# Tuning a minibinder against hydroxymyristoyl-ACP dehydratase

The starting design is a 76-residue minibinder that lays its first helix and one edge of its sheet against a hydroxymyristoyl-ACP dehydratase from Myxococcota. Every structure here is a model, and every effect on binding comes from calculation rather than experiment.

Target sequence: MSLLSFGPLALEGDRCTVEVEVPEDVDYCEGHFEGNAILPGIAQLLPMVHDPVRAAWPDLGALTDVRRLKFKDAIRPGHRLLVTLSRSGERVRFEITRGETTCSTGSLSFEGT

Starting binder: MIIKKYTNITLDEALRIGREFTKEQMRKRKDRGALFIIVQPNGKESYFFFDPKIVAYFPNKEDAEKYVKEIEKALQ

Folding the sequences together gives this model.
């Protein structure tokens, strides 16, 4: 059983990117739908988005809102993704892409200070 | 539909609980989603819906109930 594999965070001011690989035997997909394993939305939102946001911008306060969550294209074992985070004040927009395909998007809001 | 209520927890804590719930459901090969009713330390109620494919968040009960009804219709 394997966890998601993260490349280095590339933080430049209000933008952050990180490459993520989903191993073929990713823990989240064990036993999920025979022959059609899909990385669950919470595995995207928490380890791929929320945790990198906290690493990039540790000054952000408590999470207060999550908006416009969209899961447009399934992420599967073996996929390689790019996570792009864009901060504006106490809001961070995320986009998870596979090449030119947009897989997931959304926005997280945090308390100031 | 599974309904869970958690009091005096933050949304950050709710995400972690939702992750463990989802992993357990997937390990048991159960596909039912769950609505988490979250009463935060400041008294605010918020709602997470967790199912294997998606996560949804609602700041109020009315939106959460509307979404749940739509999901239940789609499964019939």

The binder's helix runs across the target's Ile42, Leu45 and Leu46, reaching His50 and Arg54 at one end and the loop around Tyr28 at the other. Its third and fourth strands sit beside the target strand carrying Thr64, Asp65 and Val66.

## Round 1

The predicted outcome for p.Val55Ala with p.Tyr57Phe, both in the binder's fourth strand, is a large loss against the starting design. Val55 nestles among the target's Gly41, Ile42, Leu45, Leu69 and Phe71, whereas alanine only grazes Pro40 and Gly41. Tyr57 lies against target Asp65 and Val66 and hydrogen-bonds to the Thr64 backbone; phenylalanine, lacking the hydroxyl, keeps no lasting contact. Binder residues 53 and 54 also let go. Either replacement could be responsible.

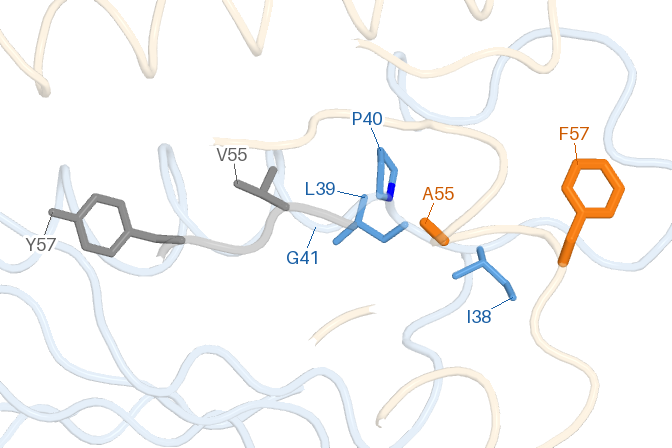
p.Val55Ala and p.Tyr57Phe near target Pro40 and Gly41, with the old binder laid onto the new pose, old side chains gray, new ones orange and target residues blue. In every panel, a dashed line is a polar contact in that particular model; a bond that most other predictions lack is treated as absent in the text.

## Round 2

Modelled affinity following p.Phe48His, in the third strand, turns out far lower. Phe48 rests against target Val66, and with histidine the binder cannot be placed reliably. A smaller, polar ring probably makes a poor partner for valine.

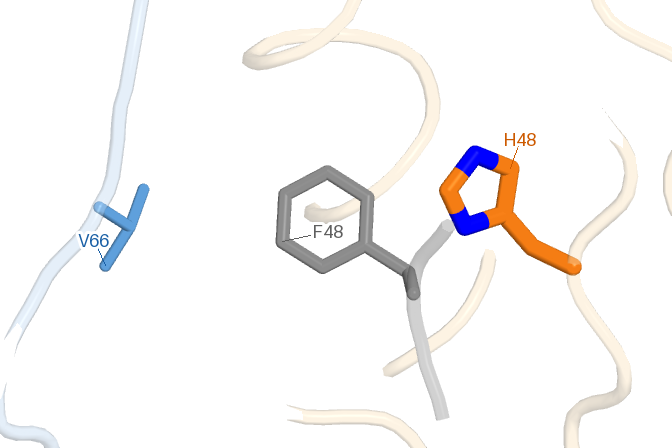
p.Phe48His beside target Val66, with the variant laid onto the earlier pose.

## Round 3

If the binder takes on p.Ile54Val, in the loop before the fourth strand, its predicted engagement is preserved. Both side chains touch target Phe71, so the extra carbon seems dispensable. The starting design remains the current lead.

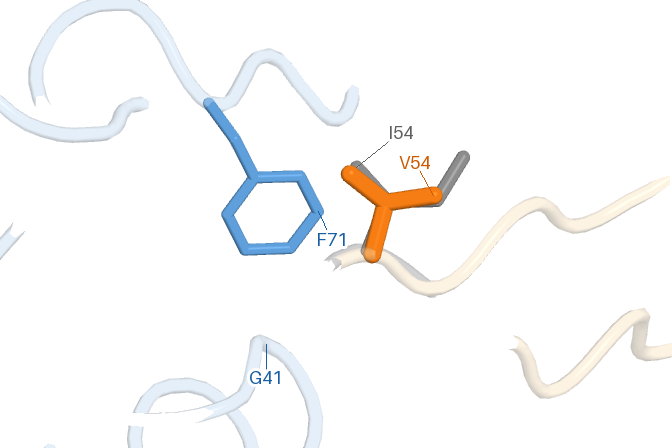
p.Ile54Val with target Gly41 and Phe71.

## Round 4

For p.Phe48Val, the computed outcome is a heavy loss. Valine is hydrophobic but apparently too short to reach target Val66 from the third strand. The binder's helix contacts shift too, with Leu15 leaving target His50 and Arg19 picking up target Ile42.

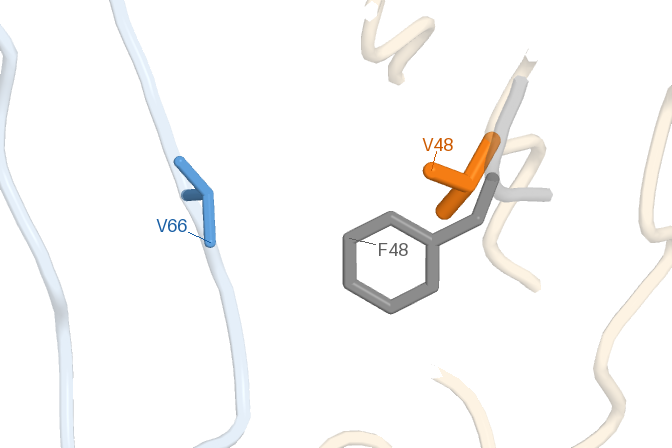
p.Phe48Val and target Val66.

## Round 5

Predicted affinity after p.Asp12Ser with p.Leu15Ile, both in the first helix, is far lower. Asp12 forms a salt bridge with target Arg54 and hydrogen bonds with His50 and the Leu63 backbone. Leu15 sits among the target's Ile42, Leu45, Leu46, His50 and Leu63. The variant finds no convincing placement, perhaps through the lost charge, the altered branching or both.

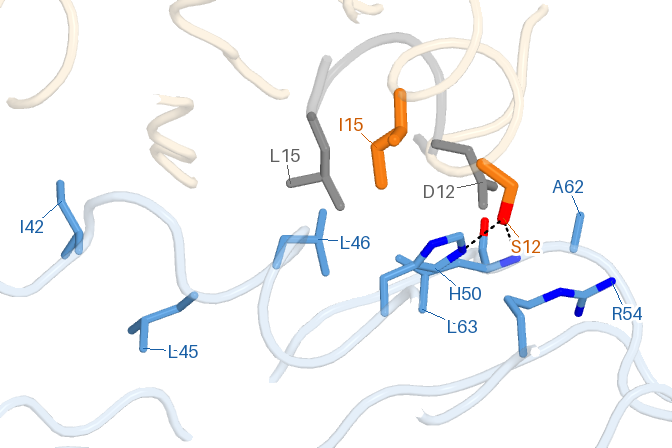
p.Asp12Ser and p.Leu15Ile facing target Ile42, Leu45, Leu46, His50, Arg54 and Leu63.

## Round 6

With p.Phe48Leu, engagement is expected to be impaired. The third strand again loses its hold on target Val66, and binder Leu15 slips from target Leu46 and His50. Leucine costs less than valine or histidine, which suggests that this position needs both bulk and hydrophobicity.

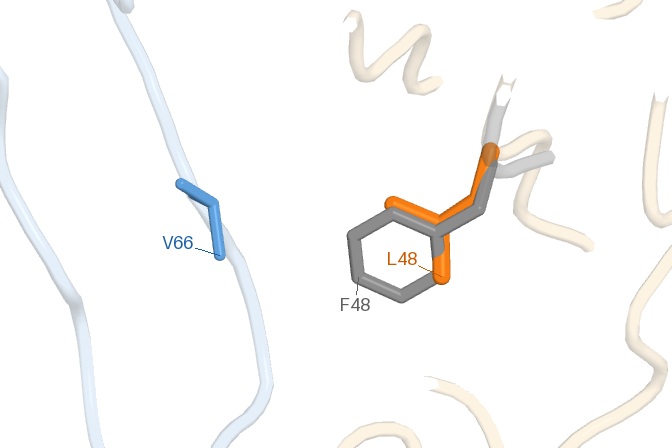
p.Phe48Leu and target Val66.

## Round 7

The modelled outcome for p.Pro59Arg, in the loop after the fourth strand, is a gain. Proline has no consistent partner, while arginine lies against target Asp65 and forms a salt bridge with it. That pairing plausibly outweighs repulsion from the target's nearby Arg67. Binder Thr10 also comes to rest on target Ala62. This variant becomes the current lead.

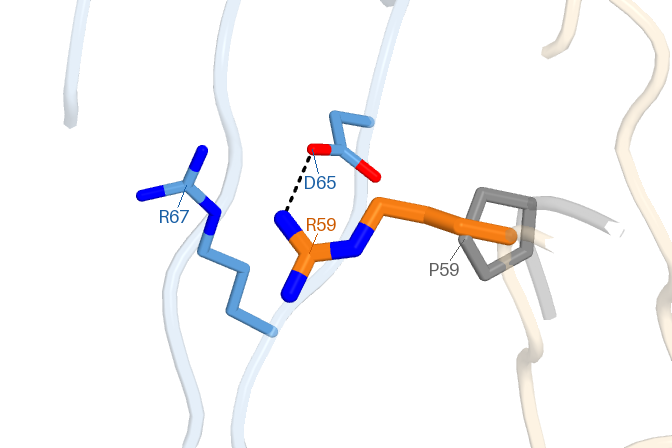
p.Pro59Arg with target Asp65 and Arg67.

## Round 8

Computed affinity following p.Arg29Gly, in the loop after the first helix, is essentially unchanged. Arg29 only brushes target Gly31 and His32, and glycine gives that up. The binder's Arg27 gains salt bridges to target Asp27 and Glu30, and its Val55 touches target Leu45, without net benefit. The replacement is not kept.

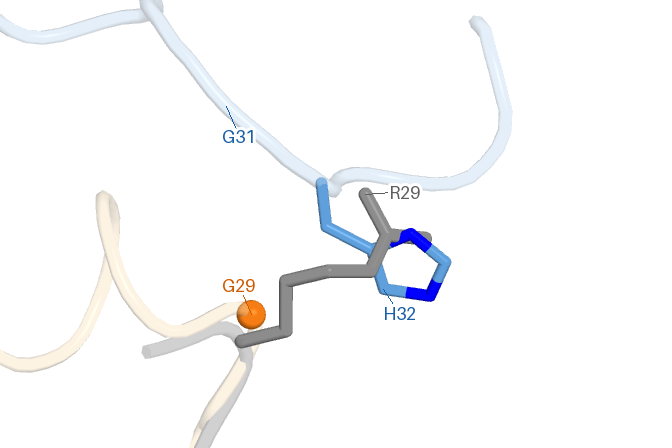
p.Arg29Gly near target Gly31 and His32.

## Round 9

If the binder carries p.Lys23Pro in the first helix and p.Gln40Arg in the second strand, predicted engagement is severely impaired. Lys23 pairs with target Asp27 and leans on Tyr28, while Gln40 hydrogen-bonds to the backbone of target Thr64. No dependable pose emerges. Proline tends to disrupt helices, but the arginine may contribute too.

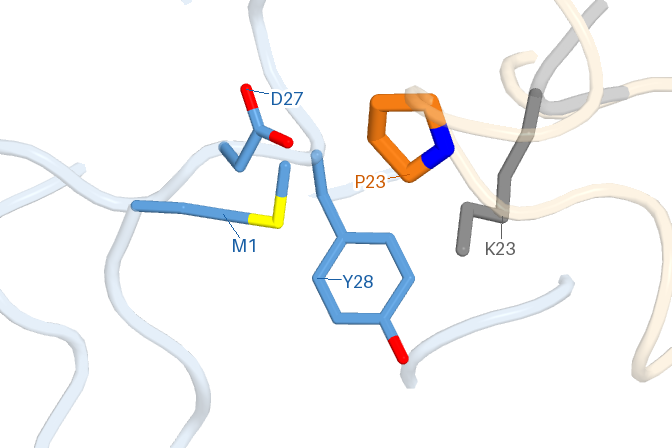
p.Lys23Pro with target Asp27 and Tyr28.

## Round 10

The predicted result for p.Phe48His, now made in the current lead, is a large loss. Once more the binder has no trustworthy placement. Its Arg59 evidently cannot make up for removing the phenyl ring beside target Val66.

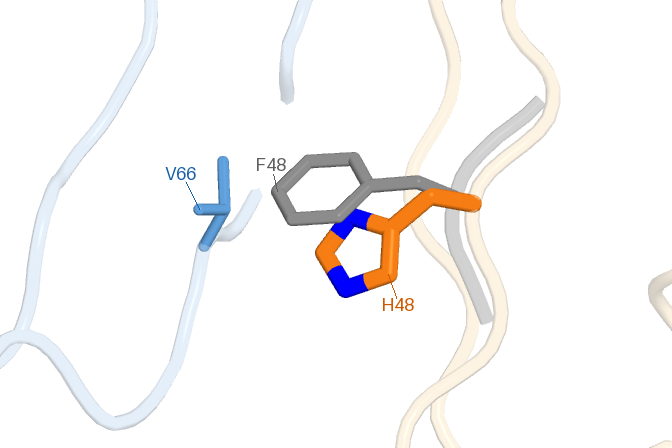
p.Phe48His against target Val66, with the variant laid onto the earlier pose.

## Round 11

Expected affinity with p.Arg29Glu, in the loop after the first helix, and p.Phe50Asn, in the third strand, is much lower. Arg29 skims target Gly31 and His32, Phe50 covers target Ile42, and the variant's position is uncertain. Since glycine is tolerated at 29, losing the hydrophobic cover is a natural suspect, though a new negative charge near target Glu30 could also hurt.

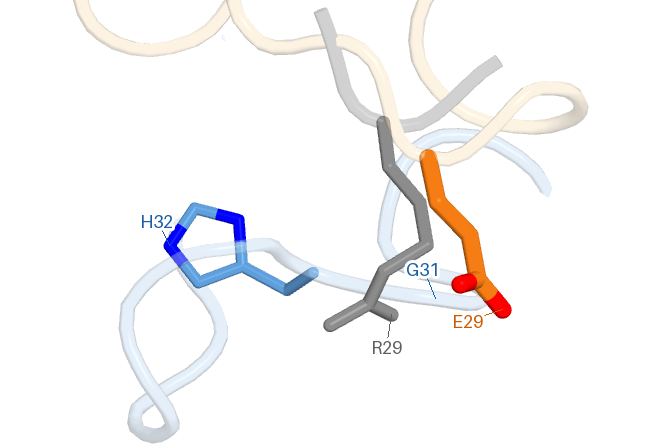
p.Arg29Glu near target Gly31 and His32.

## Round 12

Given p.Leu15Met in the first helix, the binder is predicted to engage less well. Methionine keeps leucine's contacts with target Ile42, Leu45, Leu46 and His50, and adds Leu63. However, binder Thr10 leaves target Ala62, Asp12 stops pressing against target Leu63, and Tyr57 loses the hydrogen bond it now makes to target Asp65. The longer side chain may unsettle its neighbours.

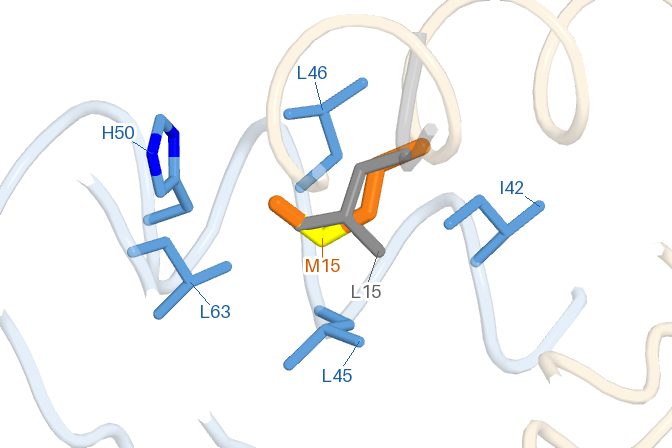
p.Leu15Met among target Ile42, Leu45, Leu46, His50 and Leu63.

## Round 13

For p.Thr22Val with p.Met26Asn, both in the first helix, the calculated outcome is a gain. Valine keeps threonine's contacts with target Pro40 and Ile42, offering these nonpolar partners a methyl in place of a hydroxyl. Asparagine trades methionine's packing against target Tyr28, Phe33 and Pro40 for a hydrogen bond to the Tyr28 backbone. Either could help, and both join Arg59 in the current lead.

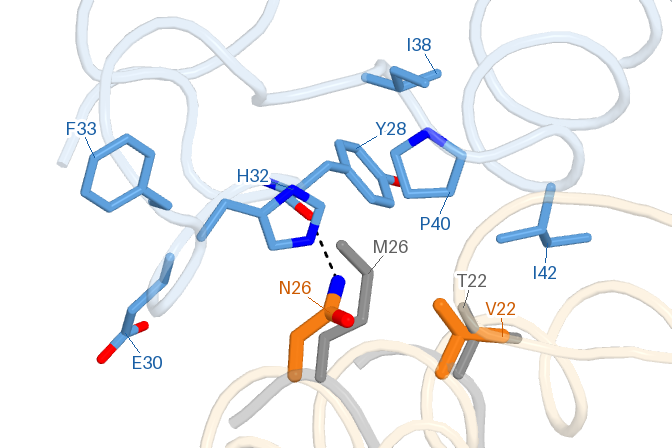
p.Thr22Val and p.Met26Asn with target Tyr28, Phe33, Pro40 and Ile42.

## Round 14

Modelled affinity after p.Ser46Thr, in the third strand, stays about the same. Serine just grazes target Thr64 and threonine has no regular partner, so the position looks peripheral. Binder Asn26 picks up target His32, but the current lead stands.

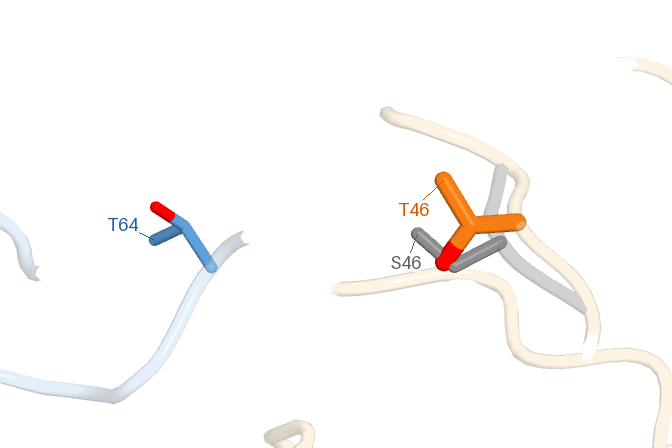
p.Ser46Thr near target Thr64.

## Round 15

If p.Lys53Arg enters the loop before the fourth strand, engagement is expected to be preserved. Both residues hydrogen-bond to target Gly41 backbone to backbone, which probably explains why the side chain matters little. Lysine stays.

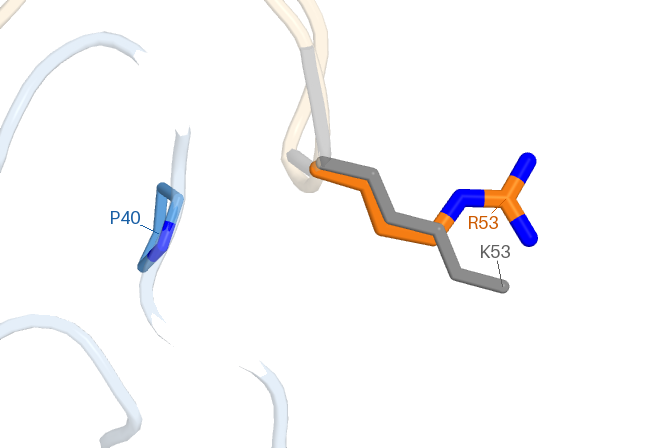
p.Lys53Arg near target Pro40.

## Round 16

The predicted outcome for p.Phe50Met in the third strand, with p.Pro52Met in the following loop, is a wash. Met50 still covers target Ile42, suggesting that an aromatic ring is optional here. Pro52 brushes target Pro40, and Met52 only adds a glancing touch on Ile38. Binder Leu15 gains target Leu63 and Asn26 bonds to the target's Glu30 backbone, yet neither replacement is carried forward.

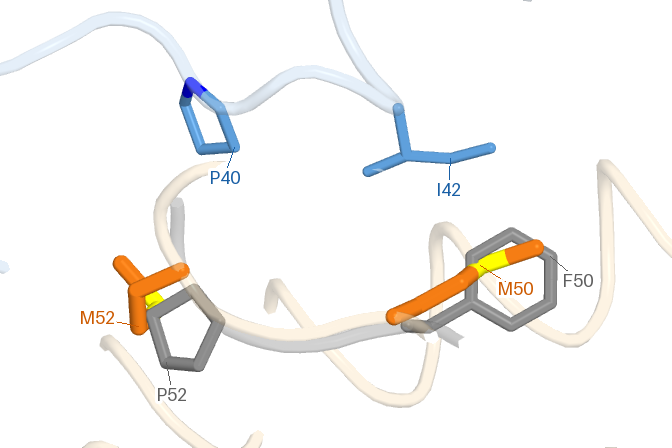
p.Phe50Met and p.Pro52Met with target Pro40 and Ile42.

## Round 17

Computed affinity following p.Asn26Asp in the first helix and p.Val55Glu in the fourth strand drops sharply. Asn26 bonds to the target's Tyr28 backbone, and Val55 sits among target Gly41, Ile42, Leu69 and Phe71. The variant cannot be positioned with confidence. Burying glutamate in that hydrophobic patch should be costly, although aspartate may also suit the target's acidic loop poorly.

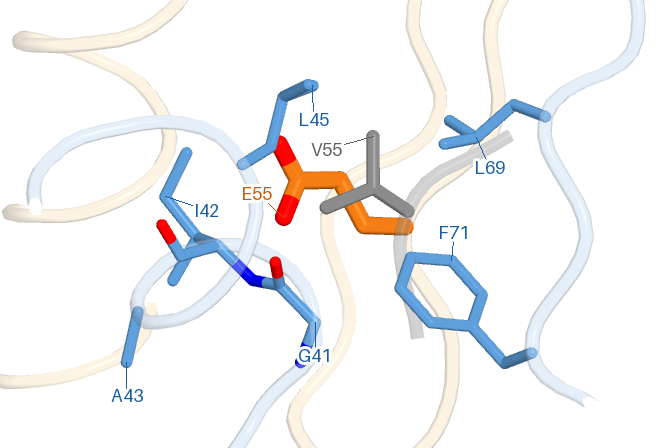
p.Val55Glu by target Gly41, Ile42, Leu69 and Phe71, with the variant laid onto the earlier pose.

## Round 18

With p.Asp12Arg in the first helix, modelled engagement is impaired. Arginine still touches target His50, but forfeits aspartate's hydrogen bonds and its salt bridge to target Arg54, whose charge it now shares. Binder Thr10, Leu15 and Gln40 also shed contacts, while Asn26 gains target His32.

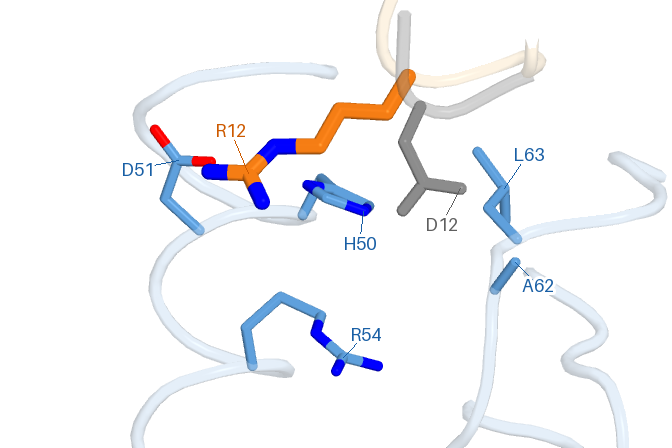
p.Asp12Arg with target His50, Arg54 and Leu63.

## Round 19

The expected outcome for p.Asp12Met is a loss. From the first helix, methionine lies against target Leu46, His50 and Leu63 without any of aspartate's polar bonds. Binder Thr10, Leu11 and Leu15 each lose a contact, though Asn26 again reaches target His32. Since neutral and positive side chains both fall short, the missing carboxylate is the likely common cause.

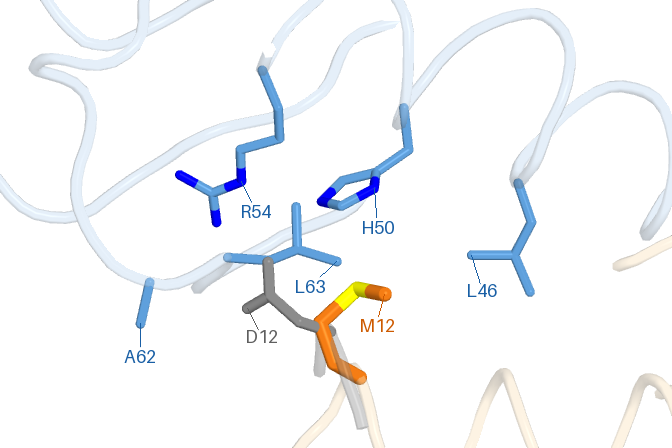
p.Asp12Met with target Leu46, His50, Arg54 and Leu63.

## What this target wants from a binder

The best design is the lead from round 13, combining p.Pro59Arg, p.Thr22Val and p.Met26Asn. Its interface is modelled with confidence, and it is predicted to bind far better than the start.

Final binder: MIIKKYTNITLDEALRIGREFVKEQNRKRKDRGALFIIVQPNGKESYFFFDPKIVAYFRNKEDAEKYVKEIEKALQ

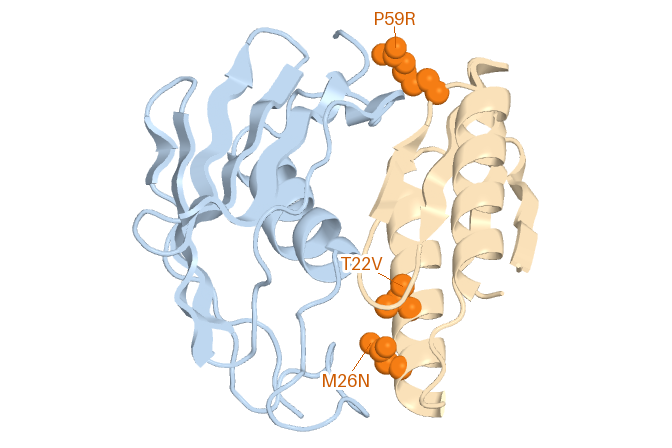
The final complex, with the target pale blue, the binder pale orange and side chains that differ from the start as orange spheres.

The predictions favor a hydrophobic centre bounded by specific polar bonds. In the binder, that means leucine at 15 against the target's Ile42, Leu45 and Leu46, and phenylalanine at 48 against target Val66. Valine at 55 by target Phe71 and a sizeable nonpolar residue at 50 over target Ile42 also look useful, though that evidence comes from paired replacements.

Around this centre, the models favor aspartate at binder position 12 for target His50 and Arg54, and arginine at 59 for target Asp65, which the binder's Lys44 and Tyr57 also engage. Val22 and Asn26 are favored together, facing target Pro40 and Tyr28 respectively. Binder positions 46, 53 and 54 tolerate conservative changes, and 29 accepts glycine.

The predictions argue against shrinking Phe48 or making it polar, removing the acid at 12, and lengthening Leu15 to methionine. More tentatively, they discourage proline within the binding helix and small or polar side chains at the hydrophobic contacts of 50 and 55.